A phenylalanine in a surface loop is the landmark of this site, sitting beside a proline at the edge of a mostly nonpolar patch, with an acidic stretch farther along the chain. The target is a YqcC-like domain-containing protein from Gammaproteobacteria, and the binder is a helical minibinder of 94 residues. All structures and binding changes here are computed predictions, with nothing measured at the bench.

Target sequence: MAKYQQTQALLDAIEAQLQQLELWQSQPPSAAALASEQPFAVDTLHFHQWLQFILLPRMRALIDGRLMLPENIAISPMAAQVYQAHIQQDNGYLILVEHIRQLDVLLSGQDPLQDDDAAEHE

Starting binder: SRRRRRRRELMEAEADVMYRYLKNNFSDFEGIDEILDEIKEFRDSPDADLAEAILEFLEELAEIIEEESEDDFFARQIIKFFILFMRYLKDLLR

Backbone model:
Amino acid sequence: MAKYQQTQALLDAIEAQLQQLELWQSQPPSAAALASEQPFAVDTLHFHQWLQFILLPRMRALIDGRLMLPENIAISPMAAQVYQAHIQQDNGYLILVEHIRQLDVLLSGQDPLQDDDAAEHE
Amino acid sequence: SRRRRRRRELMEAEADVMYRYLKNNFSDFEGIDEILDEIKEFRDSPDADLAEAILEFLEELAEIIEEESEDDFFARQIIKFFILFMRYLKDLLR
Repeated sequence: MAKYQQTQALLDAIEAQLQQLELWQSQPPSAAALASEQPFAVDTLHFHQWLQFILLPRMRALIDGRLMLPENIAISPMAAQVYQAHIQQDNGYLILVEHIRQLDVLLSGQDPLQDDDAAEHE
Repeated sequence: SRRRRRRRELMEAEADVMYRYLKNNFSDFEGIDEILDEIKEFRDSPDADLAEAILEFLEELAEIIEEESEDDFFARQIIKFFILFMRYLKDLLR
């Protein structure tokens, strides 16, 4: 279906951007780190590791199994927070956040980072 | 000051994210309208007592959400993230 194909393209774009930023790693974190009960595994993983080893595999498994994709997803606020300083040094982090924002919009129908661009005009 | 204005803008932006997420995904949840109003009030006038009230709701919501489906998994990630964020803001406002 078109939604699966579009989701697949965004997951691939996230992976490619992680590779471009040299954040994609070959060795997985420990099983204990991956089993963290904290949101986004903030206590055991860097955010890019959560993307690589939690988000992407889970989403790809849903697509491969033809299962319902999550609709109550909003990852880009965390991404924007984590990378706000990095963006000043390397625009590649803005590209990464934008891919994640597009994923949120595609799946939830809402932009969790809808800054008030209208507020900038107020 | 510049630092104070930036902090206020961050609080407003995160409150807006939380408001939209809860409204869109939990609109039928008991007590949601009252919490949405409190989030709007927090956005307009950040206050530690309001932050505590919002936290209590989020913690209760997180306990109710089942972890066994992919929708529940991502919802718990997001609600627990809001909890961490609100704890940070409450401490900042003290």

That landmark is the target's Phe40. The binder's fourth helix lies across it and the adjoining patch, while its first helix runs past the target's Asn72 and Pro77 toward the acidic stretch. Substitutions are always in the binder, and each design is built on and compared with the current lead, initially the starting sequence.

The first design is R20K, and its predicted effect is positive. Arg20, on the first helix, hydrogen bonds to the target backbone at Pro112 and Gln114, whereas lysine bonds to the backbone at Asp111. The charge is unchanged, so its compact amino group may simply fit this loop better. Lys20 is carried forward.

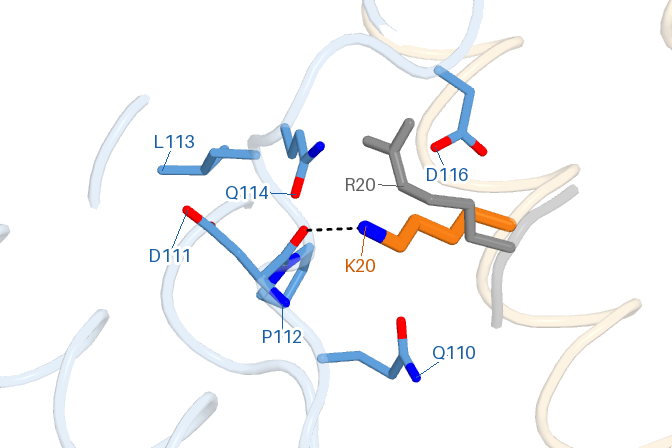
R20K beside target residues Asp111, Pro112 and Gln114, with the old side chain gray, the new one orange and the target's residues blue. Throughout, dashed lines are the polar contacts of just the one model drawn; the description keeps to bonds found in a majority of the models.

With M11R/E12R/D16R, the predicted effect is positive too. Binder positions 11 and 12 make no lasting target contact before or after. Asp16, however, sits near the target's like-charged Asp115, and arginine turns that into a salt bridge. This is the likeliest source of the gain, though it is not isolated. All three join the current lead, where Lys20 now bonds to both Asp111 and Gln114 of the target and pairs with its Asp116.

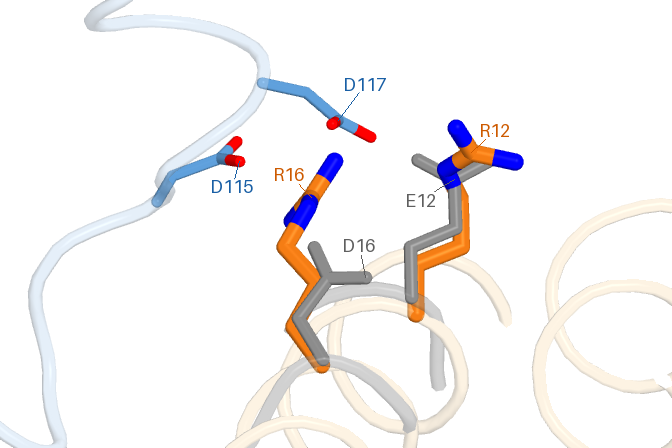
D16R and E12R with the target's Asp115 and Asp117.

F73M/F81L/L84Q has a strongly negative predicted effect. In the current lead's fourth helix, Phe73 rests against the target's Ile54 and Arg58, Phe81 against Pro39, Phe40 and Met78, and Leu84 against Pro39. The variant cannot be placed reliably, plausibly because losing two rings and a leucine removes too much nonpolar surface.

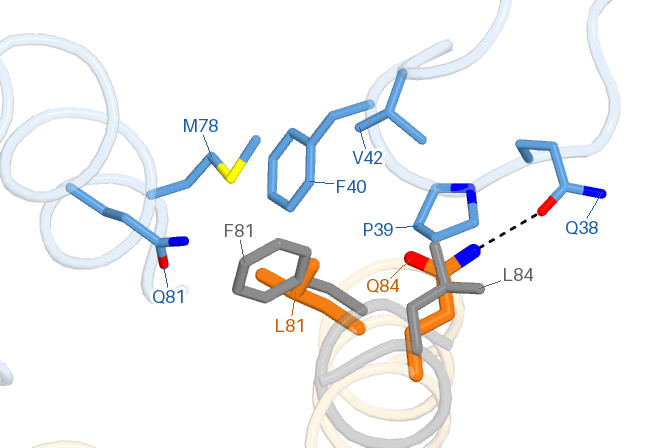
F81L and L84Q near the target's Pro39, Phe40 and Met78.

For E70A/F74L/K80E, the predicted effect is negative. The binder's Phe74 reaches the target's Leu55, Met59, Pro70, Ile73 and Ile75, but leucine keeps only Pro70 and Ile73. Ala70 also gives up a salt bridge to the target's Arg58, while Glu80 still touches Pro39. An underfilled pocket and the lost charge pair may both contribute.

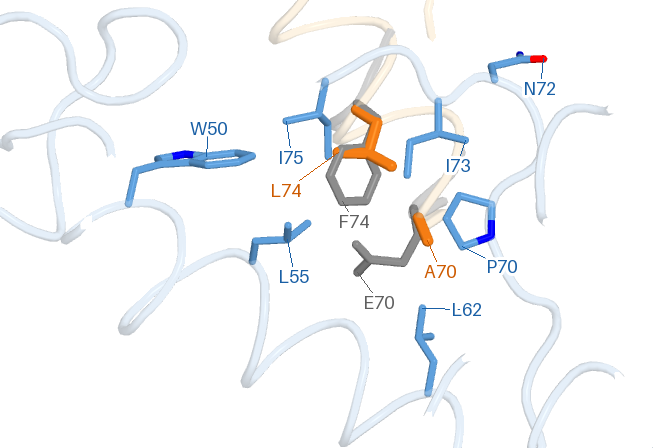
F74L and E70A among target residues including Leu55, Leu62, Pro70 and Ile73.

K20M/K80S/F81Y comes out negative in the prediction. The binder's Tyr81 keeps the phenylalanine's contacts and adds a hydrogen bond to the target's Gln81, and Ser80 stays against the target's Pro39. Met20, though, loses all of the lysine's hold on the acidic loop, which probably outweighs the new bond.

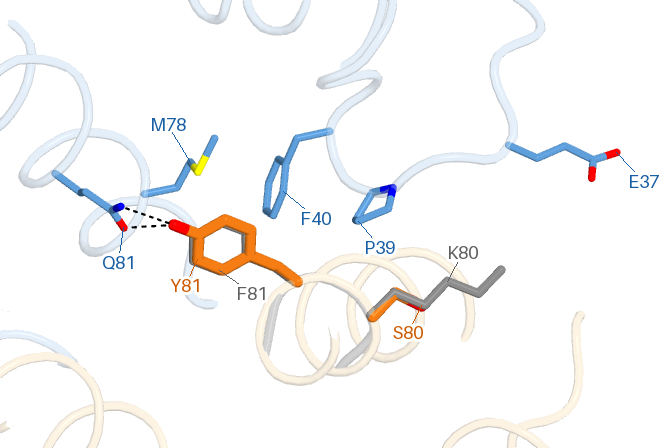
F81Y and K80S with the target's Pro39, Phe40, Met78 and Gln81.

R11M/R16D/K20R restores three starting residues, with a large negative predicted effect. The binder's Asp16 again faces the target's Asp115, and Arg20 returns to its old backbone partners without the Asp116 salt bridge. The binder's Asp71 also loses touch with the target's Asn72. This supports the idea that charge pairing drives the earlier gains.

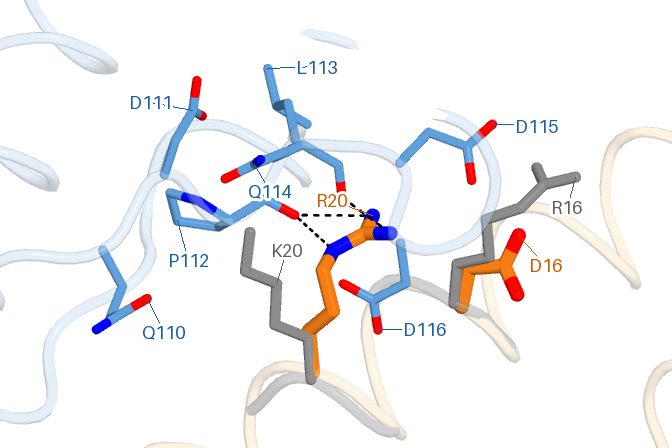
K20R and R16D along the target loop from Gln110 to Asp116.

The predicted effect of I78Y alone is negative. Ile78, on the fourth helix, nestles against the target's Ile73 and Ala74. Tyrosine keeps both, reaches Phe40 and hydrogen bonds to the backbone at Ala74 and Ile75. These extra contacts do not explain the loss, though a large polar ring may be awkward to bury here.

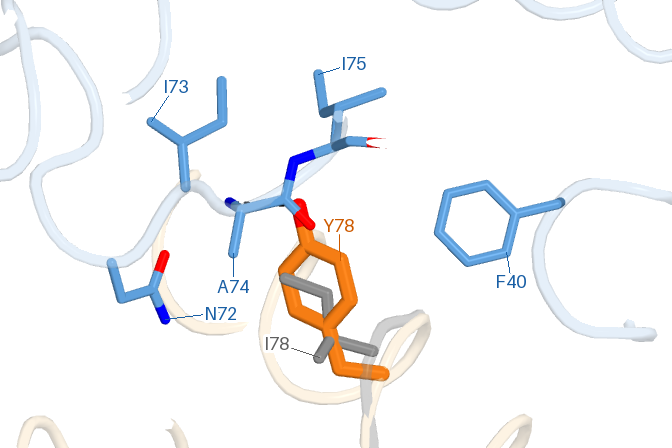
I78Y amid the target's Phe40, Ile73, Ala74 and Ile75.

K20S/E70V/A75Q is predicted to have a strongly negative effect. The binder's Ser20 no longer engages the acidic loop, and Val70 trades the salt bridge with the target's Arg58 for nonpolar contact with Pro70. Gln75 leans more fully on the target's Asn72 than alanine does, apparently too little to replace two charge pairs.

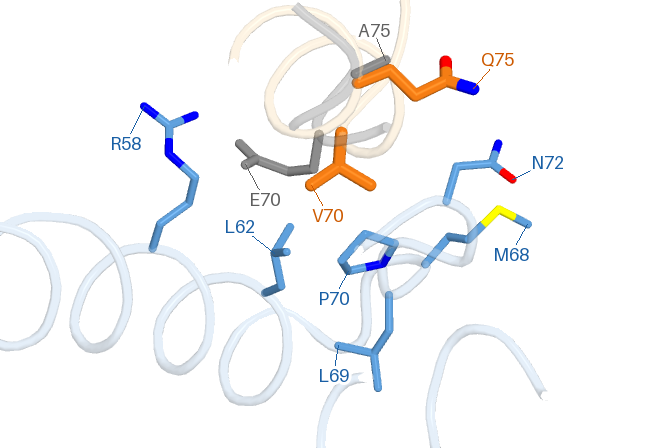
E70V and A75Q near the target's Arg58, Leu62, Pro70 and Asn72.

For R6E/N25A/Q77L, the predicted effect is sharply negative, and no dependable binding mode emerges. In the current lead, Arg6 hydrogen bonds to the target's Gln84, Asn25 touches Asn72, and Gln77 lies against Phe40 while bonding to its backbone. Leucine cannot make that side-chain bond, but the blame cannot be divided among the three.

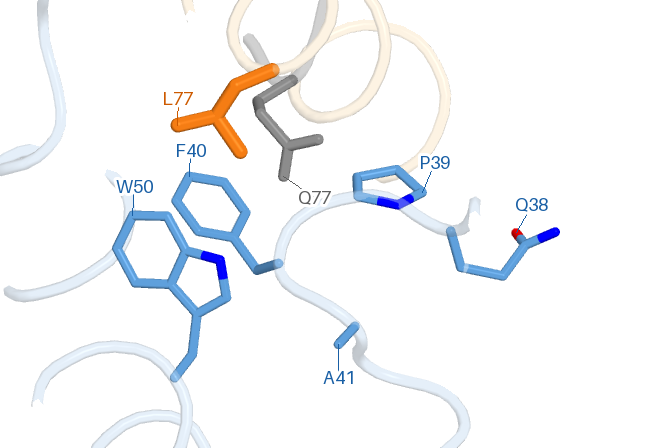
Q77L beside the target's Pro39, Phe40 and Ala41.

F81E by itself has a large negative predicted effect. The binder's ring normally sits among the target's Pro39, Phe40 and Met78, and with glutamate the model finds no trustworthy complex. Burying a carboxylate among nonpolar groups is costly, which likely adds to the loss of the ring.

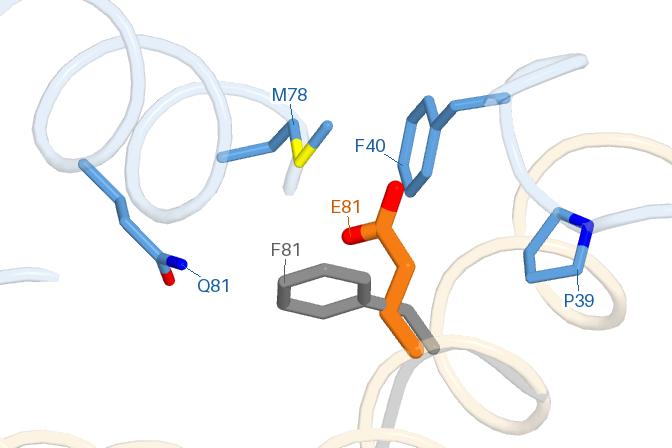
F81E laid onto the earlier design's pose, with the target's Pro39, Phe40 and Met78.

With E14D/Y21H/A75V, the predicted effect is heavily negative and the binder's placement becomes uncertain. Its Glu14 and Ala75 only graze the target, whereas Tyr21 covers the target's Asn72 and Ala74 and bonds to the Asn72 backbone. The shorter histidine is therefore the main suspect, although it is not tested alone.

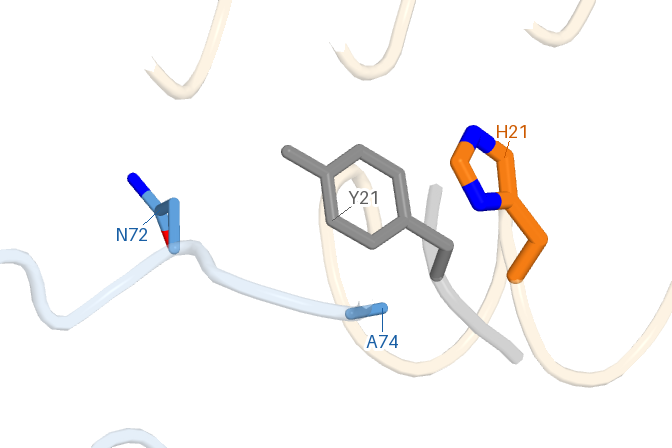
Y21H next to the target's Asn72 and Ala74.

N25H/F73D/F74N gives a strongly negative predicted effect, again without a credible docked arrangement. Besides altering a binder contact with the target's Asn72, it replaces the two rings covering the patch around Ile54, Leu55 and Met59. Small polar side chains are presumably poor partners for that greasy surface.

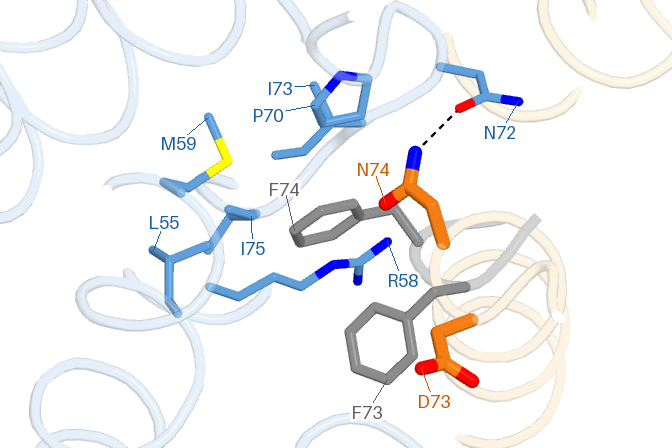
F74N and F73D facing target residues including Leu55, Arg58, Met59 and Ile73.

The predicted effect of E14D/K20L/D71L is steeply negative. The binder's Asp71, in the loop before the fourth helix, bonds to the target backbone at Glu71 and Asn72, while leucine offers only nonpolar contact with Met68, Leu69 and Pro70. Leu20 merely brushes the target's Asp116, and position 14 stays marginal. Losing two polar anchors is the probable cause.

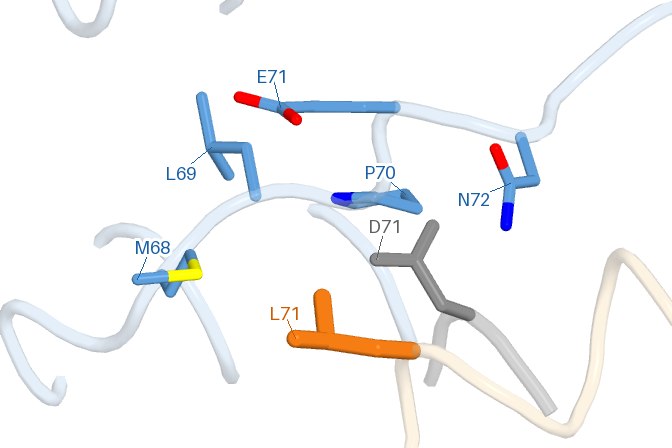
D71L along the target segment from Met68 to Asn72.

R6I/Q77Y/F81L has a large negative predicted effect and leaves the complex unresolved. It removes the binder's arginine that bonds to the target's Gln84 and changes both Gln77 and Phe81, which flank the target's Phe40. A bulkier residue on one side and a smaller one on the other may spoil that fit.

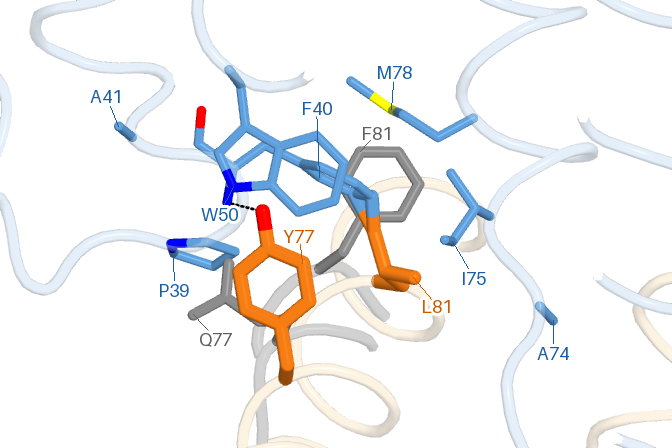
F81L and Q77Y around the target's Pro39, Phe40 and Met78.

For A75S/I78V/F81L, the predicted effect is strongly negative. The binder's Ser75 gains a bond to the target's Asn72 backbone, but Val78 loses Ile73 and Leu81 loses Pro39. The binder also shifts, pulling its Asn25 off the target. Trimming two neighboring nonpolar side chains seems to loosen the fourth helix.

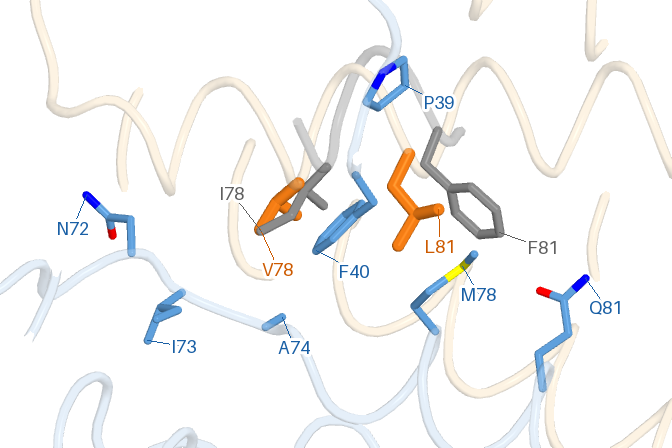
F81L and I78V with the target's Pro39, Phe40, Ile73 and Ala74.

R6Q/D71K/F73L proves deeply negative in the prediction, with no reliable placement. It shortens the binder's Arg6, reverses the charge of the backbone-binding Asp71 and removes the ring lying on the target's Ile54 and Arg58. Any of these could be responsible.

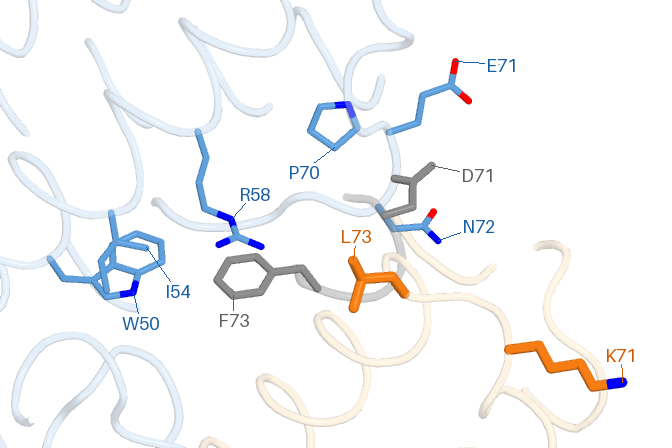
D71K and F73L laid onto the earlier design's pose, near the target's Ile54, Arg58, Glu71 and Asn72.

With A13F/E14F/S27P, the predicted effect is positive. On the first helix, Ala13 has no lasting target contact, while Phe13 reaches the target's Pro77, Gln81 and Leu113. Phe14 settles against that same Gln81, which glutamate only skims, and Pro27 stays clear of the interface. The binder's Leu10 also meets the target's Gln81, and its Asn24 bonds to Gln110, although Asp71 slips off Asn72. The two rings probably help by covering unused surface, and all three substitutions are kept.

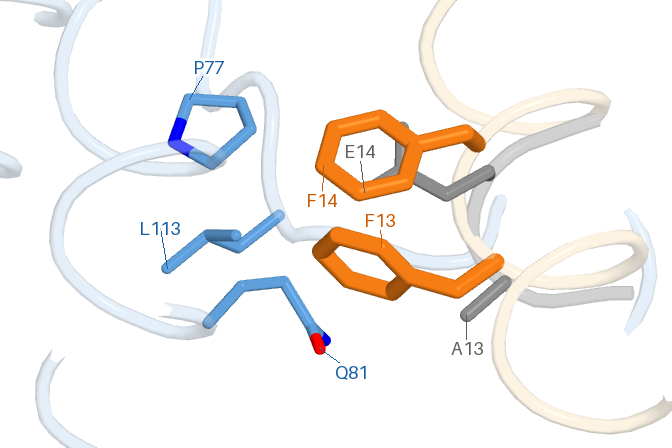
A13F and F14 from the E14F substitution, with the target's Pro77, Gln81 and Leu113.

The best design overall combines M11R/E12R/A13F/E14F/D16R/K20 from R20K/S27P. Its predicted binding is far better than the starting sequence's, and its interface is modelled with confidence.

Final binder: SRRRRRRRELRRFFARVMYKYLKNNFPDFEGIDEILDEIKEFRDSPDADLAEAILEFLEELAEIIEEESEDDFFARQIIKFFILFMRYLKDLLR

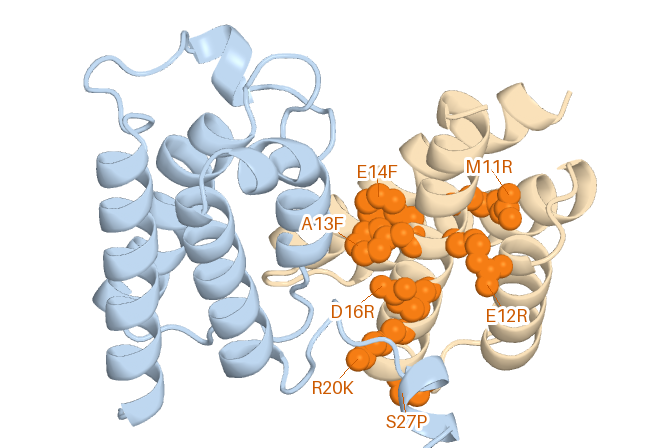
The whole final complex, with the target pale blue, the binder pale orange and side chains that differ from the start as orange spheres.

For this target, the predictions favor a nonpolar core on the binder's fourth helix: Phe73 and Phe74 on the patch around the target's Leu55, Phe81 beside its Phe40, and a medium-sized Ile78 between them. Only positions 78 and 81 of these are tested alone. On the first helix, they favor Arg16 and Lys20 facing the target's Asp115 and Asp116, plus aromatic rings at 13 and 14 near its Pro77 and Gln81. The binder's Tyr21, Asp71 and Gln77 look worth keeping, although that evidence comes from combined substitutions. The predictions disfavor shrinking the core or putting charge into it, tyrosine at binder position 78, and acidic or uncharged replacements opposite the target's acidic loop.